# Swaps in an antibody Fv against an HTH marR-type domain-containing protein

The target, an HTH marR-type domain-containing protein from Bacillota: MHYLETGQYTYLAGEINALYHEVAVKMGISDSVQNILYVLCEKGGQCLQSEISKLTGISRQTINSAIRKLEKEEIVYLEQGKGRNTILCLTEKGKKFSAEKIMPLHEIENKIWNEWTAEEQQQYLTLTKKYRDGLKKYLEAML

The starting Fv (H: heavy, L: light, each numbered sequentially): VH: EVQLVESGGGLVQPGGSLRLSCAASEFTFSSYWMSWVRQAPGKGLEWVSVIGFKGFTLYADSVKGRFTISRDNSKNTLYLQMNSLRAEDTGVYYCARVPFVSFGYWGQGTLVTVSS VL: DIQMTQSPSSLSASVGDRVTITCQASQDIGTSLNWYQQKPGKAPKLLIFDASNLHTGVPSRFSASGSGTDFTFTISSLQPEDIATYYCHQSDSFPWTFGQGTRLEIK

This is the structural model for those sequences.
């Protein structure tokens, strides 16, 4: 058994990202917009801007650029939260837009997930969390 | 097989309220968007509202501000709170599992009658 | 809002006839068009999704085609149990809208 082969894991992750990019292209939106709308739908139409960067792994600079475009298109607006926090909110137009762009993606993901056994679903989540936690641990050790 | 069973319909006066329920079974309810669709007597179908699996909501303009769609994933139940009811809200209310492009599964409907 | 216009509004045909119902969208909806059958006193039943795909368990005498704004639904050989009202439905854009329906009767 090979340990984590850099090529296998890294290339699979890259291939998955490329497939999500193909969905974004089909929907006529950028990858950043796709990720922002996905999070907003998951959070019921609004989310702390800092949380979006954290959940998506997208830089704050790239998030800010995507938000400016979405504001100009009247898809989102900003509210002040507690302290220095900014809340990103969907407009009514934005709710319709987000549902249209994200619901097909949700159905694709649901179809994939439902083809797996309950054990496979649980193992996938468990191992993915282990990998995330391992990365976090080694990052802290480097610092 | 997917099952959807509506309840809570009845006779109500204009300005009144009703709460509809839709009991879901035989599928992972929490993974699907759900919708209400209504049909006035002798008329066609009209989409009313949709709710995402995490509570994201949209409404038809004719019911916005008066109706509230909600769900309880722990009880596999979809709800429609209908306030300030009008005669034109009269009809059969269907619960439907939201499709990848279709309403693949429907309940049998519950009748709401709004009249003096 | 996208308006869906069905033709005809009602139709009488004989058993064995080919029946065609059309649906026109007020703007391009790609293939996001579905067909439902509703028998008297019953809930609607999905027949065809995404313009042309038969839903599970639907008899092969039912078919449909189209894209963009013009869609066609066909029953190749009408059966007595096909008495119903048929609806098209666009799921491209909110609000989701239905055609006004086509009532199909047997002569």
């Amino acid at each position: 058994m090979h340990y984590l082969e850099t090529g296998q894991y890294t290339y699979l992750a890259g291939e998955i990202n490329a497939l999500y990019h193909e969905v974004a292209v089909k929907m006529g939106i950028s990858d950043s917009v796709q990720n922002i709308l996905y999070v907003l739908c998951e959070k019921g139409g609004q989310c702390l801007q800092s949380e979006i960067s954290k959940l998506t792994g997208i830089s704050r600079q790239t998030i800010n650029s995507a938000i400016r475009k979405l504001e100009k298109e009247e898809i989102v607006y900003l509210e002040q939260g507690k302290g220095r926090n900014t809340i990103l909110c969907l407009t009514e137009k934005g709710k319709k837009f987000s549902a249209e762009k994200i619901m097909p993606l949700h159905e694709i993901e649901n179809k994939i997930w439902n083809e797996w056994t309950a054990e496979e679903q649980q193992q996938y989540l468990t191992l993915t969390k282990k990998y995330r936690d391992g990365l976090k641990k080694y990052l802290e050790a480097m610092l | 097989e997917v099952q959807l069973v509506e309840s809570g319909g009845g006779l109500v006066q204009p300005g009144g309220s009703l709460r509809l329920s839709c009991a879901a079974s035989e599928f992972t309810f929490s993974s699907y968007w759900m919708s209400w669709v209504r049909q006035a007597p002798g008329k066609g179908l009209e989409w009313v509202s949709v709710i995402g699996f995490k509570g994201f909501t949209l409404y038809a303009d004719s019911v916005k501000g008066r109706f509230t769609i909600s769900r309880d994933n722990s009880k596999n139940t979809l709800y429609l709170q209908m306030n300030s009811l009008r005669a034109e809200d009269t009809g059969v209310y269907y619960c439907a599992r939201v499709p990848f492009v279709s309403f693949g599964y429907w309940g049998q409907g519950t009748l709401v009658t709004v009249s003096s | 809002d996208i308006q869906m216009t069905q033709s005809p509004s009602s139709l009488s045909a004989s058993v064995g006839d080919r029946v065609t119902i059309t649906c026109q969208a007020s703007q391009d909806i790609g293939t996001s068009l579905n067909w439902y059958q509703q028998k008297p006193g019953k809930a609607p039943k999905l027949l065809i999704f995404d313009a042309s795909n038969l839903h599970t368990g639907v008899p092969s005498r039912f078919s449909a085609s189209g894209s963009g704004t013009d869609f066609t639904f066909t029953i190749s050989s009408l059966q007595p149990e096909d008495i119903a009202t048929y609806y098209c439905h666009q799921s491209d854009s909110f609000p989701w809208t239905f055609g006004q329906g086509t009532r199909l009767e047997i002569k």

All structures and changes in binding were computed predictions, and none was checked by measurement.

## L:aspartate 92 to asparagine

L:Asp92, in CDR-L3, only grazed the target's Glu100. The mutant was level with the starting design by the score, so that design remained the incumbent. Asparagine stayed just as peripheral, suggesting that charge here mattered little.

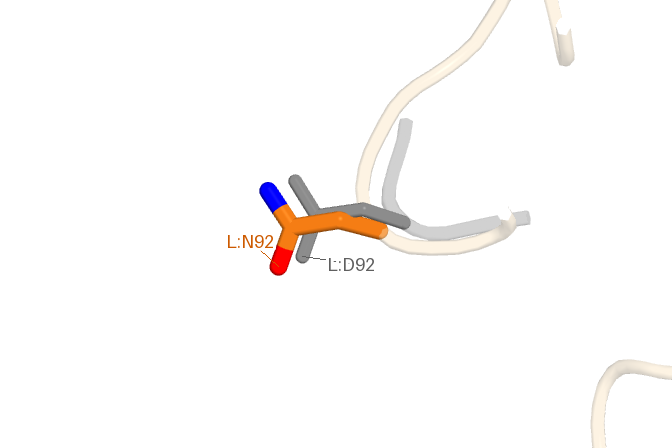
L:aspartate 92 to asparagine, with the old side chain gray, the new one orange and no target residue (blue in close-ups) near enough to draw. The close-ups each come from a single predicted structure, whose polar contacts are dashed; the discussion ignores those that don't recur across predictions.

## H:serine 31 to tyrosine, H:phenylalanine 56 to isoleucine, H:phenylalanine 100 to glycine

H:Ser31 brushed the target's Asn110, H:Phe56 lay against Gly44, Leu90, Lys95 and Ala99, and H:Phe100 met Glu107 and Ile108. The score showed no real change, and the incumbent stood. H:Tyr31 gained a backbone hydrogen bond to Asn110 and packing on Trp113, while H:Ile56 kept only Gly44 and H:Gly100 lost steady contact. Gains and losses may have cancelled.

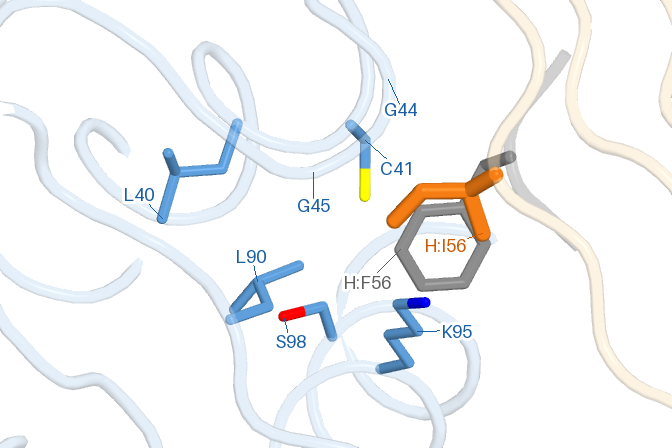
H:phenylalanine 56 to isoleucine, near target Cys41, Gly44, Leu90 and Lys95.

## H:phenylalanine 56 to glycine, H:leucine 58 to isoleucine

Beside H:Phe56 in CDR-H2, H:Leu58 rested on the target's Lys95 and Lys96. By the score, this mutant was far inferior. It had no reliable pose, plausibly because removing the ring and reshaping its neighbor dismantled a shared hydrophobic surface.

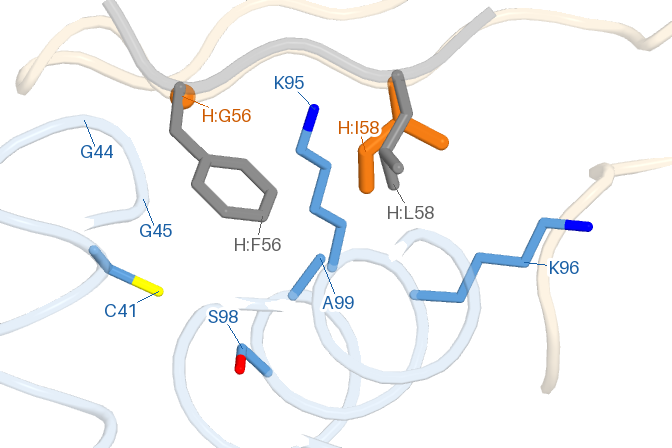
H:phenylalanine 56 to glycine and H:leucine 58 to isoleucine, overlaid on the earlier pose near target Gly44, Lys95 and Lys96.

## H:proline 99 to aspartate, H:valine 101 to serine, L:phenylalanine 94 to valine

H:Pro99 and H:Val101, in CDR-H3, skimmed the target's Glu107, while L:Phe94 covered Lys96, Ala99 and Glu100. The mutant proved superior by the score and became the incumbent. H:Ser101 hydrogen-bonded to Glu107 through both backbone and side chain, while H:Asp99 remained marginal. L:Val94 packed only on Lys96, and H:Phe100 lost its packing. Offering the carboxylate a hydroxyl may have outweighed those losses, though the swaps came together.

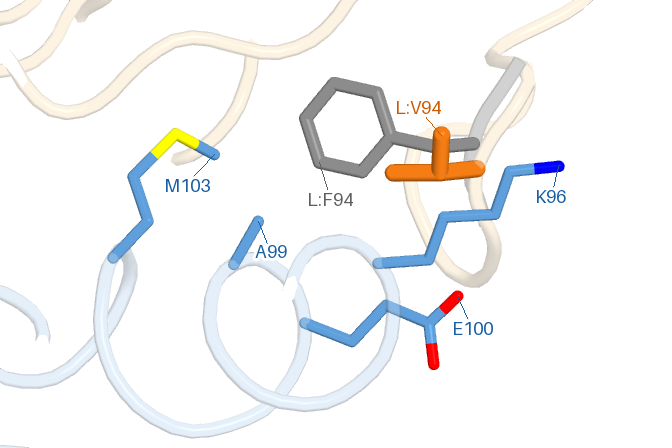
L:phenylalanine 94 to valine, near target Lys96, Ala99, Glu100 and Met103.

## H:phenylalanine 53 to arginine, L:aspartate 92 to asparagine

H:Phe53, in CDR-H2, leaned on the target's His106, and L:Asp92 still grazed Glu100. Superior by the score, this mutant took over as incumbent. H:Arg53 kept the packing and added hydrogen bonds to Tyr38 and His106 and a salt bridge to Glu42. Since the light-chain swap had been neutral alone, arginine's fit to this polar site was the likelier cause.

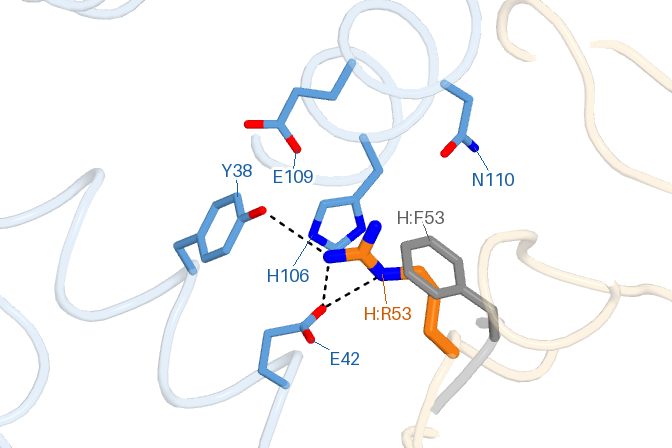
H:phenylalanine 53 to arginine, near target Tyr38, Glu42 and His106.

## H:aspartate 99 to asparagine

H:Asp99 made scant contact with the target's Glu107. The score placed the mutant as inferior to the incumbent. Asparagine was equally marginal, but H:Ser101 lost its side-chain bond to Glu107 while H:Phe100 regained packing there. Aspartate may have helped indirectly by shaping the loop.

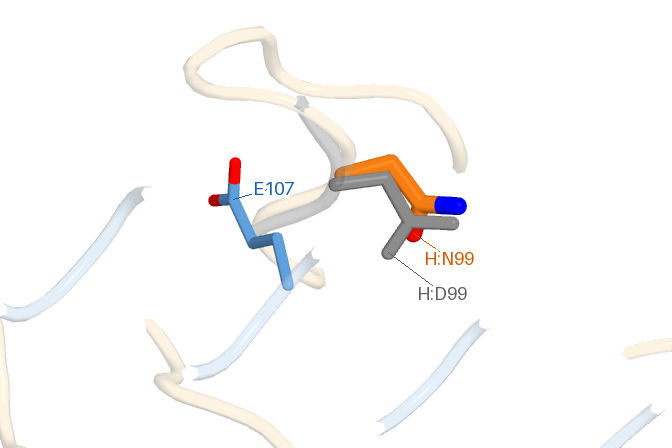
H:aspartate 99 to asparagine, beside target Glu107.

## H:leucine 58 to tyrosine, H:serine 101 to threonine, H:serine 102 to alanine

H:Leu58 lay on the target's Lys95 and Lys96, H:Ser101 bonded to Glu107, and H:Ser102 had no lasting contact. The result was far inferior by the score. No dependable pose emerged, so any crowding by the tyrosine or threonine remained conjecture.

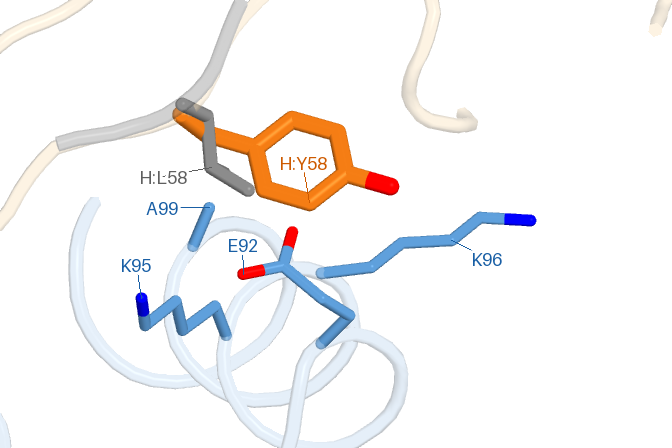
H:leucine 58 to tyrosine, near target Glu92, Lys95 and Lys96.

## H:tyrosine 32 to arginine, H:phenylalanine 56 to tyrosine

H:Tyr32, in CDR-H1, touched the target's Asn110 and hydrogen-bonded to Asn114. In the incumbent, H:Phe56 nestled among Cys41, Gly44, Leu90, Lys95, Ser98 and Ala99. This pair was inferior by a wide margin on the score. H:Arg32 lost the Asn114 bond, and H:Tyr56 shifted its packing and bonded to the Lys95 backbone. Either change could have been costly.

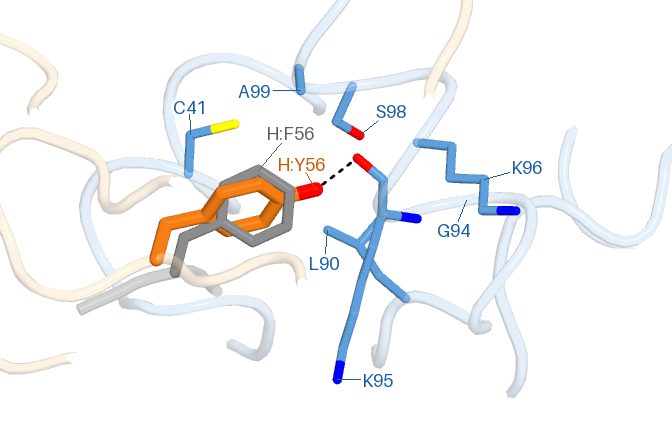
H:phenylalanine 56 to tyrosine, near target Cys41, Leu90, Lys95 and Ala99.

## H:phenylalanine 56 to tyrosine

This swap added only a hydroxyl to the ring in the target's pocket around Leu90. By the score, the mutant was far inferior. H:Tyr56 kept the packing and bonded to the backbone of Lys95 and Ala99, so lost contacts did not explain the result. Burying a polar group may have cost more than those bonds repaid.

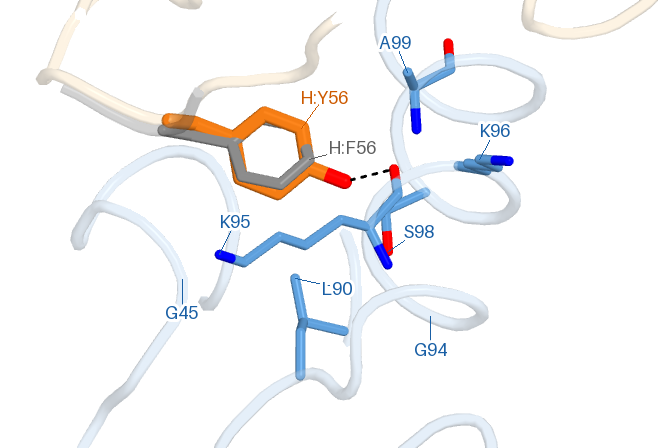
H:phenylalanine 56 to tyrosine, near target Gly45, Leu90, Lys95 and Ala99.

## H:tyrosine 32 to leucine, H:arginine 53 to serine

H:Tyr32 bonded to the target's Asn114, and H:Arg53 linked Tyr38, Glu42 and His106. The mutant came out far inferior by the score, and its pose was uncertain. Leucine's side chain cannot hydrogen-bond and serine is short and uncharged, so both polar anchors were probably lost.

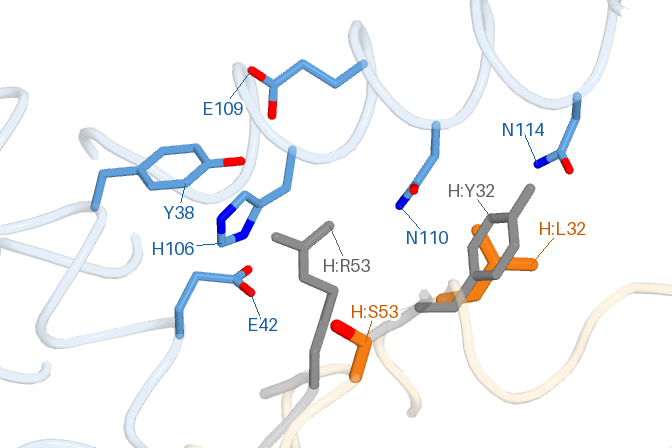
H:tyrosine 32 to leucine and H:arginine 53 to serine, near target Tyr38, Glu42, His106 and Asn114.

## H:phenylalanine 56 to tryptophan

H:Phe56 occupied the target pocket bordered by Cys41, Leu90 and Ala99. Tryptophan was inferior by the score. It touched the same residues, but H:Trp33 lost packing on His106 and H:Arg53 lost its bond to Tyr38. The larger ring may have nudged neighboring contacts out of position.

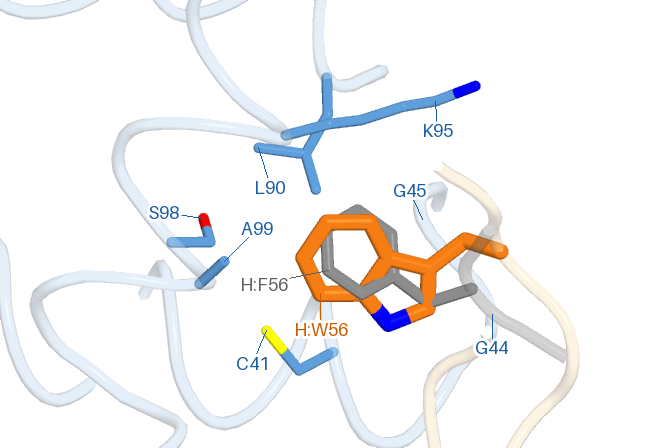
H:phenylalanine 56 to tryptophan, near target Cys41, Gly44, Leu90 and Ala99.

## H:tyrosine 32 to arginine, H:leucine 58 to phenylalanine

H:Tyr32 engaged the target's Asn110 and Asn114, and H:Leu58 its Lys95 and Lys96. On the score, the mutant was greatly inferior. Without a trustworthy pose the cause was unclear, although every mutant replacing H:Leu58 so far had fared this way.

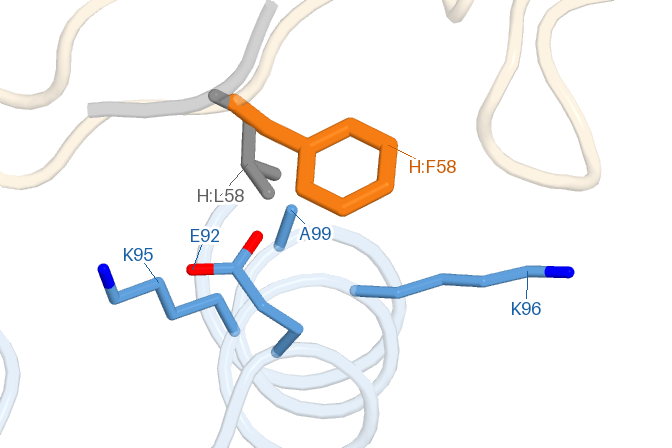
H:leucine 58 to phenylalanine, near target Glu92, Lys95 and Lys96.

## L:valine 94 to phenylalanine

L:Val94 touched only the target's Lys96, and this swap restored the starting residue. The mutant was superior by the score and became the incumbent. The ring spread across Lys96, Ala99, Glu100 and Met103, and its backbone bonded to Glu100. It apparently covered helix surface beyond valine's reach, implying that the earlier triple mutant had advanced despite its valine.

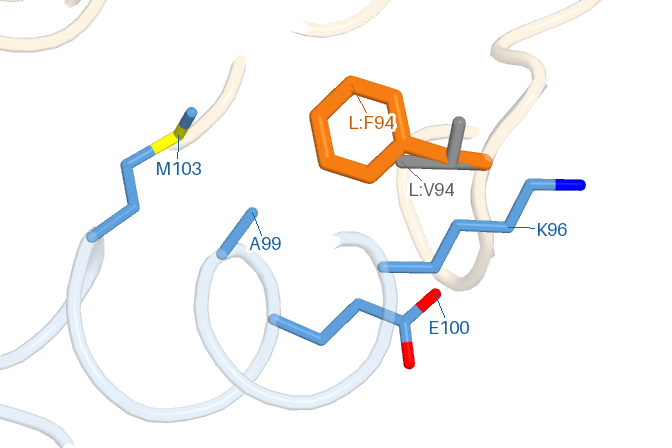
L:valine 94 to phenylalanine, near target Lys96, Ala99, Glu100 and Met103.

## H:aspartate 99 to asparagine, L:phenylalanine 94 to tyrosine

H:Asp99 skirted the target's Glu107, while L:Phe94 spanned Lys96 to Met103. Together the swaps were inferior by the score. L:Tyr94 lost packing on Glu100 but kept the backbone bond. Because H:Asn99 had already been unfavorable alone, tyrosine's share was unknown.

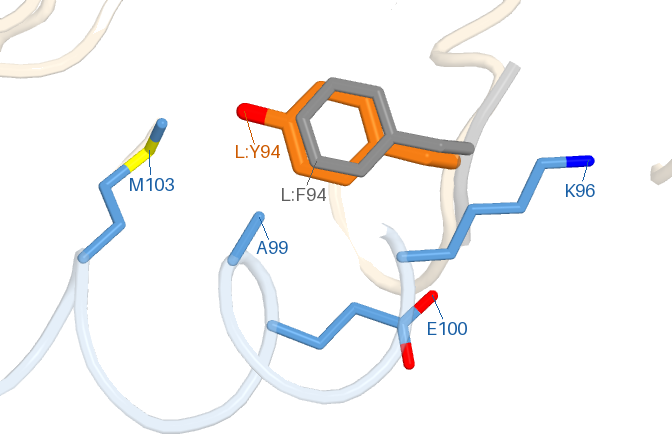
L:phenylalanine 94 to tyrosine, near target Lys96, Ala99, Glu100 and Met103.

## H:serine 31 to tyrosine, H:tyrosine 32 to glutamine, L:proline 95 to tyrosine

H:Ser31 bonded through its backbone to the target's Asn110, H:Tyr32 bonded to Asn114, and L:Pro95 brushed Lys96. The score rated this mutant inferior. H:Tyr31 reached Trp113 and Gln121, L:Tyr95 packed on Lys96, and H:Arg53 gained a salt bridge to Glu109, but H:Gln32 lost the Asn114 bond. That loss, or removing a loop-shaping proline, may have outweighed the additions.

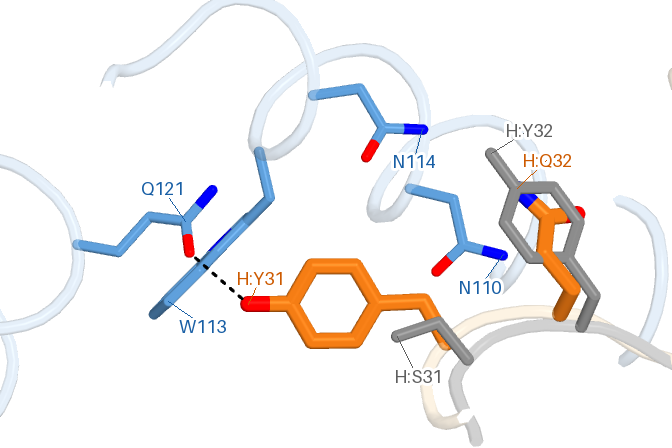
H:serine 31 to tyrosine and H:tyrosine 32 to glutamine, near target Asn110, Trp113, Asn114 and Gln121.

## H:phenylalanine 56 to asparagine, H:leucine 58 to valine

H:Phe56 filled the target's Leu90 pocket, with H:Leu58 alongside on Lys95 and Lys96. The mutant was far inferior by the score and could not be placed confidently. Two smaller side chains, one polar, probably left this patch poorly covered.

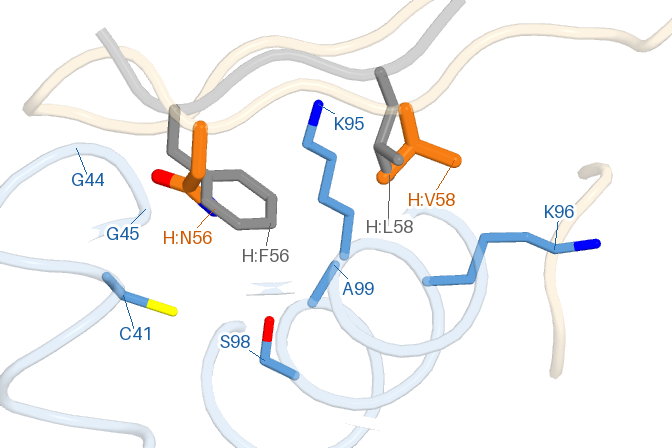
H:phenylalanine 56 to asparagine and H:leucine 58 to valine, near target Gly44, Lys95 and Lys96.

## The final design and what the target wanted

The best design was the incumbent with L:Phe94 restored: VH: EVQLVESGGGLVQPGGSLRLSCAASEFTFSSYWMSWVRQAPGKGLEWVSVIGRKGFTLYADSVKGRFTISRDNSKNTLYLQMNSLRAEDTGVYYCARVDFSSFGYWGQGTLVTVSS VL: DIQMTQSPSSLSASVGDRVTITCQASQDIGTSLNWYQQKPGKAPKLLIFDASNLHTGVPSRFSASGSGTDFTFTISSLQPEDIATYYCHQSNSFPWTFGQGTRLEIK

It carried H:phenylalanine 53 to arginine, H:proline 99 to aspartate, H:valine 101 to serine and L:aspartate 92 to asparagine. It was far superior to the start by the score, with a confidently predicted interface.

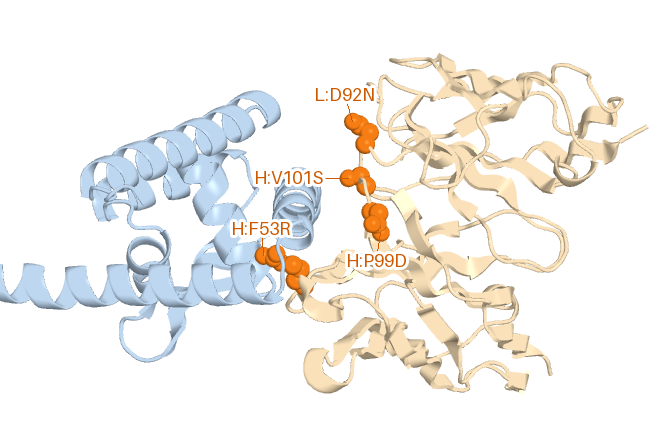
The final complex, with the target pale blue, the binder pale orange and side chains differing from the start as orange spheres.

The predictions favored phenylalanine at H:56, in the target's Leu90 pocket, and at L:94, along its Lys96 to Met103 helix. H:Trp33 and L:Trp96, never swapped, also covered Met103. Polar target sites favored complementary partners: a long cation at H:53 for Tyr38, Glu42 and His106, and a small hydroxyl at H:101 for Glu107, apparently supported by H:Asp99.

The predictions also favored keeping H:Tyr32 for Asn114 and H:Leu58 for Lys95 and Lys96, though neither was swapped alone. They argued against tyrosine or tryptophan at H:56, asparagine at H:99 and valine at L:94, and against assuming that extra contacts meant stronger predicted binding.